The target is the GIY-YIG domain-containing protein from Planctobacterium marinum.

Target sequence: MVAKTLMWFVYLLRVQQSQALYCGISNDLEARIASHRKGTGAKYLRNKPFELVWFMALEGRSLASKYEYQIKRLPKKEKERLVQNAPHPVHFDFSDQQ

Starting minibinder sequence: MSEEEEARREYERLLEARYLAQLLLRISREDGDEEGEREAREAIREVDELLDEAQRRLREREERERWEAMRRRRRRQ

Co-folded model of the target and the binder:
Amino acid sequence: MVAKTLMWFVYLLRVQQSQALYCGISNDLEARIASHRKGTGAKYLRNKPFELVWFMALEGRSLASKYEYQIKRLPKKEKERLVQNAPHPVHFDFSDQQ
Amino acid sequence: MSEEEEARREYERLLEARYLAQLLLRISREDGDEEGEREAREAIREVDELLDEAQRRLREREERERWEAMRRRRRRQ
């Protein structure tokens, strides 16, 4: 039962050493990032320092998935342009927004 | 935060989402990515429906406030 819109986030993480950009979605961005840092998230991110560099809040998983699909397929140069034009601060306090 | 402030923030956020989807559409078309183009068009359609709903709610709220203000003036007379 989905009686109300649950906000989802599409996001980009920058792996510090390689500078690669990883894209994902989550309905709890803080928890998802914590999972990635613990090594219980994406295998690609295990033992790799990274930073959240971009995100966008969207109405529901289906819409977030459409953005994720398109963003994942972007050349790195275009993903970097999203990061450069991000309207959100690099340090985001999720407690205020939830 | 008031209900009006939340509704206005929702509307503004949806405008940002629409702008990004239009950019993604353009990039997919330039790259010949037909699946990406299809996904972008679907995202725009969905965001436009959400925008229509958000605008309607804002207009209905503004009309209610005008009506109540007029009604309050009549009761004072």
């Amino acid at each position: 039962m989905v009686a109300k819109t649950l906000m989802w986030f599409v996001y980009l993480l920058r792996v510090q050493q390689s500078q690669a950009l990883y894209c994902g979605i989550s309905n709890d961005l803080e928890a998802r990032i914590a999972s990635h840092r613990k090594g219980t998230g994406a295998k690609y991110l295990r033992n790799k320092p990274f930073e959240l560099v971009w995100f966008m809040a969207l109405e529901g998983r289906s819409l977030a998935s459409k953005y994720e699909y398109q963003i994942k397929r972007l050349p790195k140069k275009e993903k970097e342009r999203l990061v450069q034009n991000a309207p959100h601060p690099v340090h985001f306090d999720f407690s205020d927004q939830q | 935060m008031s209900e009006e402030e939340e509704a206005r923030r929702e509307y503004e956020r949806l405008l940002e989402a629409r702008y990004l989807a239009q950019l993604l559409l353009r990039i997919s078309r330039e790259d010949g990515d037909e699946e990406g183009e299809r996904e972008a068009r679907e995202a725009i359609r969905e965001v436009d429906e959400l925008l229509d709903e958000a605008q309607r709610r804002l207009r209905e709220r503004e009309e209610r406030e005008r009506w109540e203000a007029m009604r309050r003036r009549r009761r004072r007379q």

All structures and outcomes described here were predicted by computation, and none has been tested experimentally.

## Round 1: Leu24Met

Leu24Met, in the binder's first helix, was strongly disfavored by the calculation relative to the starting design, the initial reference. Leu24 had packed against target Tyr67, Gln70, Ile71 and Leu74, whereas the variant could not be placed reliably. Flexible methionine may have filled this largely hydrophobic patch less well.

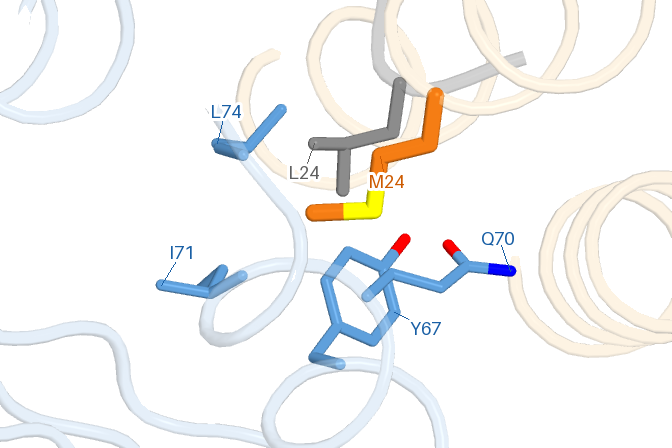
Leu24Met is shown with the old side chain gray, the new one orange, and target Tyr67, Gln70, Ile71 and Leu74 blue. Each close-up shows one of several predicted models, with close polar atoms joined by dashes; the description keeps to bonds found in a majority of the models.

## Round 2: Leu23Phe + Asp33Lys + Glu46Ile

The calculation strongly disfavored Leu23Phe + Asp33Lys + Glu46Ile and found no dependable binding mode. Leu23 had only grazed target Leu82, but Asp33 in the binder's loop and Glu46 in its second helix had formed salt bridges with target Arg73 and Lys66, respectively. Removing both acids plausibly hurt, although no substitution was tested alone.

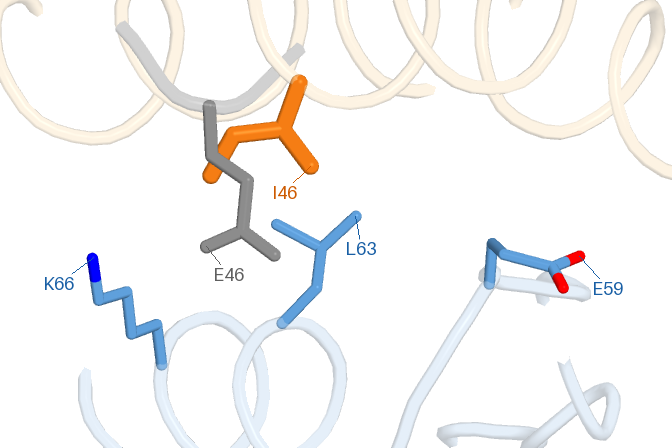
Glu46Ile is shown with target Glu59, Leu63 and Lys66.

## Round 3: Glu16Asp

Glu16Asp, in the first helix, was disfavored. Glutamate had brushed target Met56, and aspartate brushed both Met56 and target His88. These marginal contacts did not explain the result, though aspartate's lower helix propensity might.

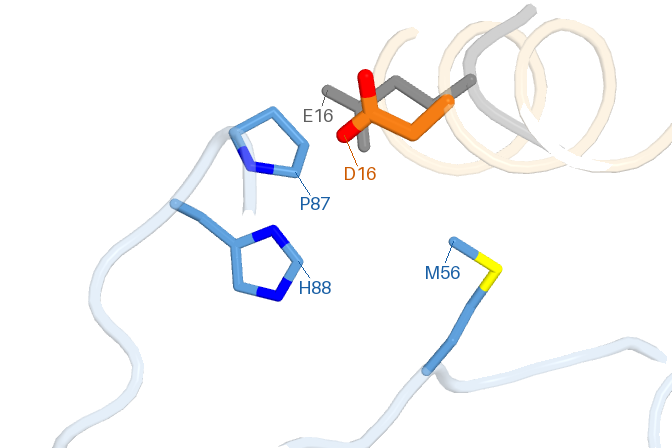
Glu16Asp appears beside target Met56, Pro87 and His88.

## Round 4: Val47Leu

Val47Leu was heavily disfavored by the calculation. Val47, in the second helix, had rested on target Leu63, and with leucine the binder's placement became uncertain. The longer side chain may have fitted the space poorly.

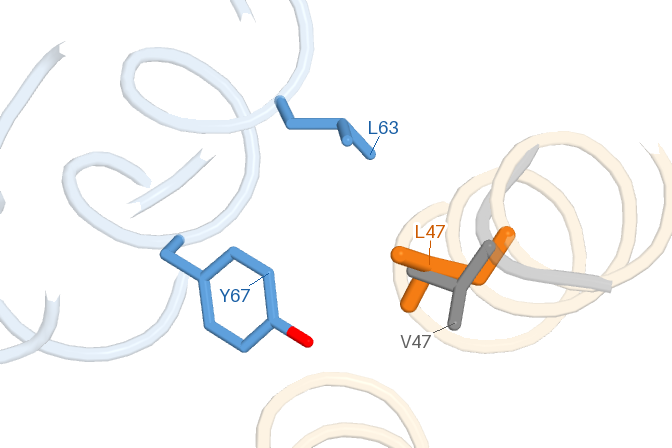
Val47Leu is drawn with target Leu63 and Tyr67.

## Round 5: Leu24Phe

Leu24Phe was favored by the calculation and became the reference. Phenylalanine met the same target residues as leucine: Tyr67, Gln70, Ile71 and Leu74. Its rigid, nonpolar ring probably covered them better than leucine or methionine.

Elsewhere, binder Ala17 and Leu20 gained packing on target Tyr67 and Leu82, respectively, and the backbone of binder Gly36 gained a hydrogen bond to target Gln70. Binder Arg13 lost its salt bridge with target Glu59, while binder Ala21 and Ile27 lost packing on target Tyr67 and Leu74, respectively.

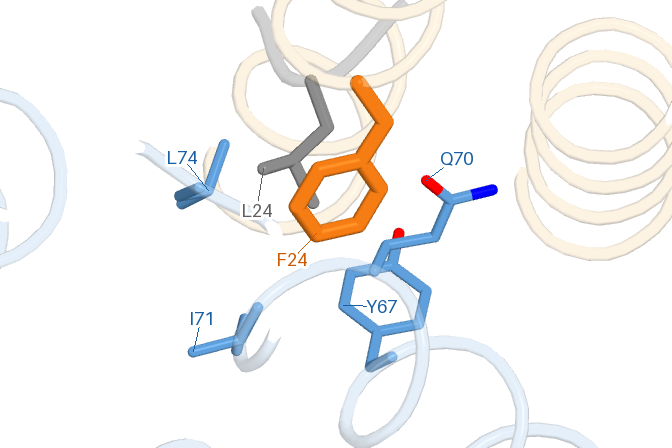
Leu24Phe appears with target Tyr67, Gln70, Ile71 and Leu74.

## Round 6: Gly36Asn

Against the new reference, Gly36Asn was disfavored. This second-helix asparagine packed on target Tyr69 and hydrogen-bonded to it, replacing glycine's backbone bond to target Gln70. Binder Asp33 also lost its salt bridge with target Arg73, so the new contacts apparently cost more than they supplied.

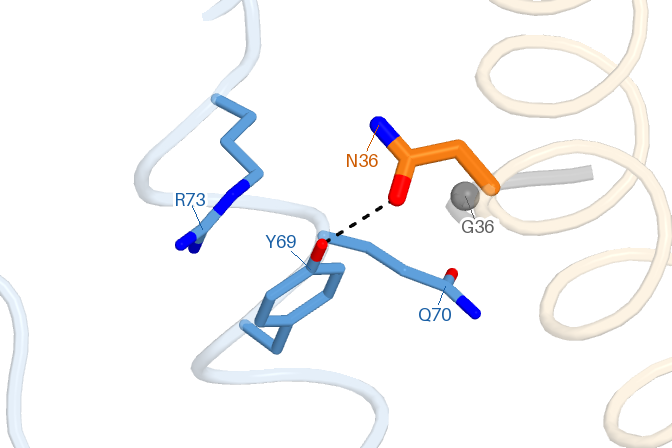
Gly36Asn is shown near target Tyr69, Gln70 and Arg73.

## Round 7: Ala17Ser + Leu20Phe + Glu42Arg

The calculation disfavored Ala17Ser + Leu20Phe + Glu42Arg. In the reference, Ala17 had engaged target Tyr67, Leu20 had lain against target Trp54, Met56, Tyr67 and Leu82, and Glu42 had leaned on target Lys66.

The variant docked differently. Ser17 hydrogen-bonded to target Trp8 and the backbone of target Thr5, Phe20 met target Trp8, Leu58 and Ala64, and Arg42 had no stable partner. Extra bulk at position 20 could have displaced the binder, but the three effects were inseparable.

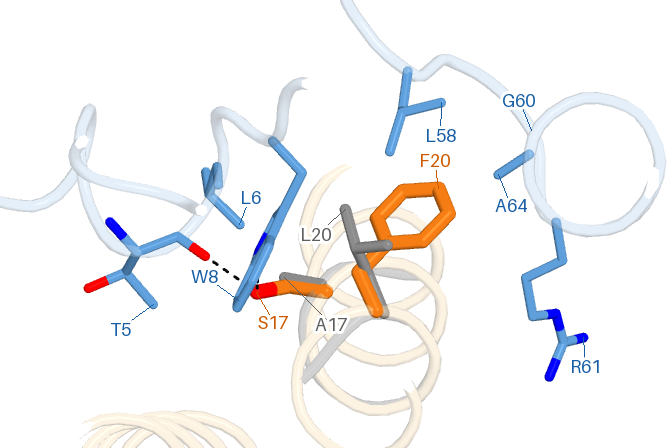
Leu20Phe and Ala17Ser are shown with target Thr5, Leu6, Trp8, Leu58 and Ala64, with the old binder laid onto the new pose.

## Round 8: Ser28Ile

Ser28Ile, in the first helix, was strongly disfavored. Serine had scarcely reached target Gln70, while isoleucine packed on target Arg73. The added contact did not explain the decline, although a bulky hydrophobic group may have suited these polar neighbors poorly.

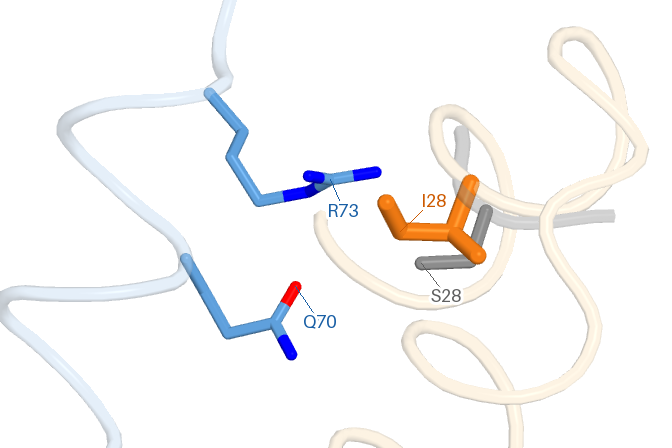
Ser28Ile is drawn beside target Gln70 and Arg73.

## Round 9: Asp33Glu + Gly36Ser + Glu46Trp

Asp33Glu + Gly36Ser + Glu46Trp was disfavored by a wide margin, and no trustworthy complex emerged. The original residues had supplied salt bridges to target Arg73 and Lys66, a backbone hydrogen bond to target Gln70, and packing on target Leu63. Disturbing any of these could have contributed.

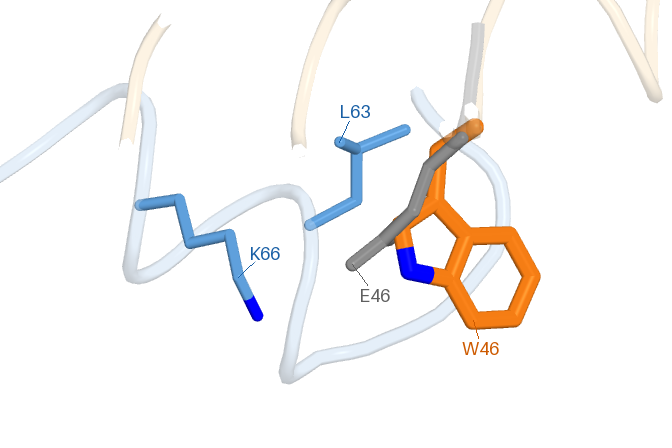
Glu46Trp appears with target Leu63 and Lys66.

## Round 10: Phe24His + Ala43Phe + Leu50Gly

The calculation strongly disfavored Phe24His + Ala43Phe + Leu50Gly and left the docking unresolved. Phe24 had covered the patch around target Ile71, Ala43 had grazed target Leu63 and Tyr67, and Leu50 had packed on target Glu59. Histidine's polarity, phenylalanine's bulk and glycine's tendency to loosen helices were all possible causes.

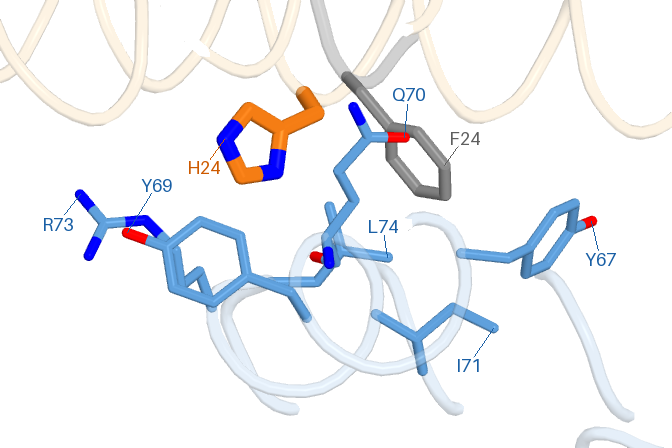
Phe24His is shown among target Tyr67, Tyr69, Gln70, Ile71, Arg73 and Leu74.

## Round 11: Leu20Ile

Leu20Ile was neither favored nor disfavored to any clear degree, and the reference kept leucine. Both isomers packed from the first helix onto target Trp54, Met56, Tyr67 and Leu82. Binder Glu16 and Ala21 gained contacts, but binder Phe24 lost target Tyr67 and Ile71, and binder Gly36 lost its hydrogen bond. These changes seemed to cancel.

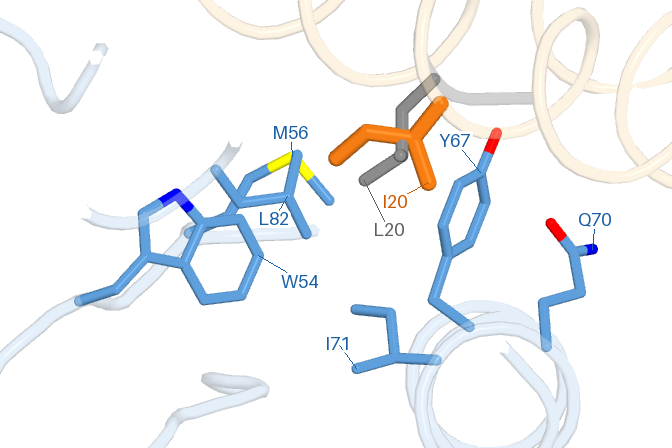
Leu20Ile is drawn with target Trp54, Met56, Tyr67, Gln70, Ile71 and Leu82.

## Round 12: Ala21Glu

Ala21Glu, in the first helix, was sharply disfavored. Alanine had lightly touched target Tyr67, whereas glutamate packed against it, hydrogen-bonded to it and formed a salt bridge with target Lys66. The binder shifted, gaining a salt bridge from its Arg26 to target Glu78 but losing the backbone hydrogen bonds of its Ala17 and Gly36 and the packing of its Glu46 on target Leu63. The new charge pairs apparently could not compensate for the displacement.

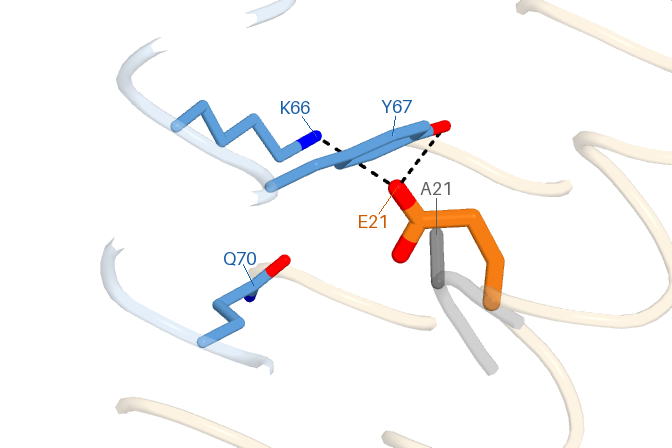
Ala21Glu appears near target Lys66, Tyr67 and Gln70.

## Round 13: Phe24Tyr

The calculation heavily disfavored Phe24Tyr. Phenylalanine had sat against target Tyr67, Gln70, Ile71 and Leu74, and adding a hydroxyl left no reliable arrangement. The patch probably lacked either room or a hydrogen-bond partner for this polar group.

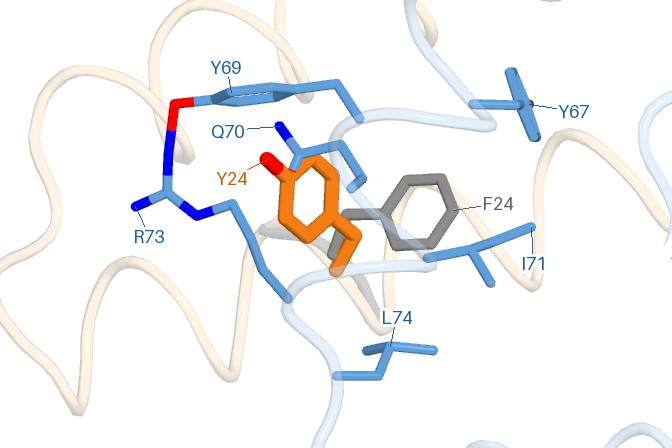
Phe24Tyr is shown with target Tyr67, Gln70, Ile71 and Leu74, with the variant laid onto the earlier design's pose.

## Round 14: Arg13Ala + Glu42Gln + Val47Ile

Arg13Ala + Glu42Gln + Val47Ile was strongly disfavored. Arg13 had packed on target Ala57 and Glu42 on target Lys66, while Val47 had skimmed target Leu63 and Tyr67. The binder adopted another pose, in which Ala13 grazed target Leu6, Gln42 made no lasting contact and Ile47 met target Thr5. No single substitution could be blamed.

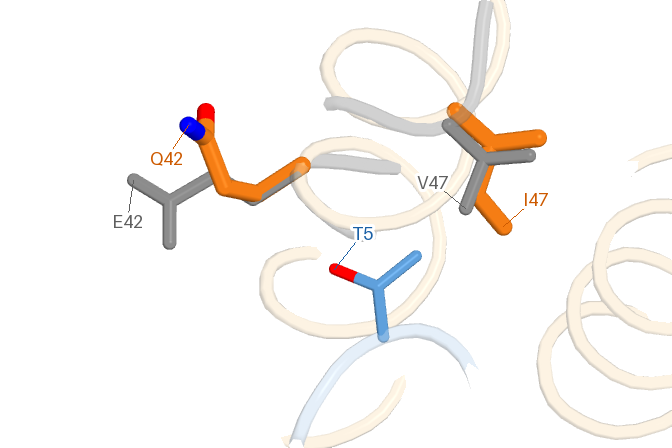
Val47Ile and Glu42Gln appear with target Thr5, with the old binder superimposed on the new pose.

## Round 15: Glu10Arg

The calculation favored Glu10Arg, which joined Phe24 in the reference. Glu10, in the first helix, had held a negative charge near target Glu59. Arginine packed against that residue and formed a salt bridge with it, presumably turning repulsion into attraction. Binder Ile27 also regained its packing on target Leu74.

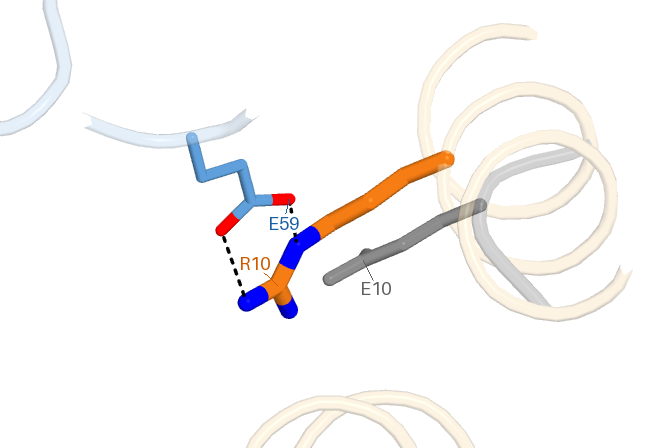
Glu10Arg is drawn beside target Glu59.

## Round 16: Leu14Ile + Ala43Leu + Glu53Ser

Leu14Ile + Ala43Leu + Glu53Ser was favored by the calculation, and all three substitutions were kept. Ala43, in the second helix, had only brushed the target, whereas Leu43 packed on target Lys66 and Tyr67. Binder position 14 still grazed target Glu59, and position 53 remained without a stable contact.

Binder Arg13 gained packing on target Met7 and Ala57, and binder Ile27 on target Pro75, while binder Val47 lost target Leu63. Better filling at position 43 was a plausible explanation, but it was never isolated.

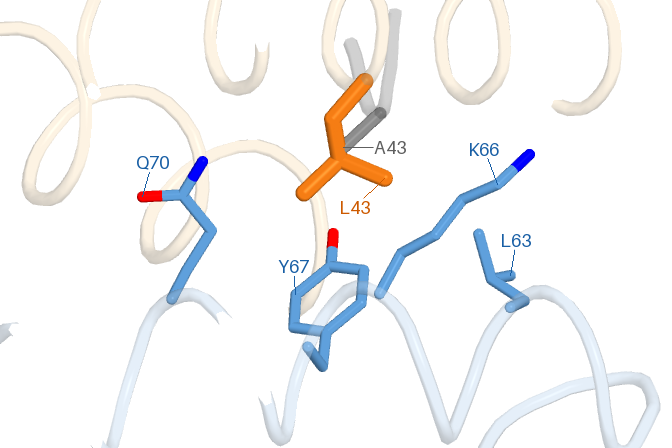
Ala43Leu is shown with target Leu63, Lys66, Tyr67 and Gln70.

## The final design

The best design carried Glu10Arg + Leu14Ile + Leu24Phe + Ala43Leu + Glu53Ser. It was strongly favored over the start, and its interface was predicted with confidence.

Final sequence: MSEEEEARRRYERILEARYLAQLFLRISREDGDEEGEREARELIREVDELLDSAQRRLREREERERWEAMRRRRRRQ

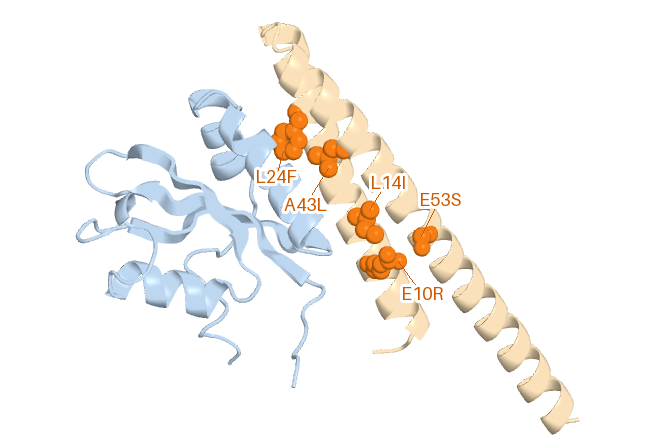
The whole final complex is shown with the target pale blue, the binder pale orange and the side chains that differ from the start as orange spheres.

## What the target wanted

The predictions favored a hydrophobic face on the binder's first helix: phenylalanine at 24 against target Tyr67, Gln70, Ile71 and Leu74, and leucine or isoleucine at 20 against target Trp54, Met56, Tyr67 and Leu82. Binder Arg13, Ala17 and Ile27 extended this packing. From the second helix, Val47 and Leu43 also met target Tyr67, although Leu43 was favored only in combination.

Around this core, the favored design paired opposite charges: binder Arg10 with target Glu59, and binder Asp33 and Glu46 with target Arg73 and Lys66. Only the first pairing was supported by a single substitution.

The predictions also favored keeping binder Ala21, Ser28 and Gly36 small, and avoiding methionine or tyrosine at 24, leucine at 47 and aspartate at 16. Variants that moved the binder were disfavored even when they made new contacts.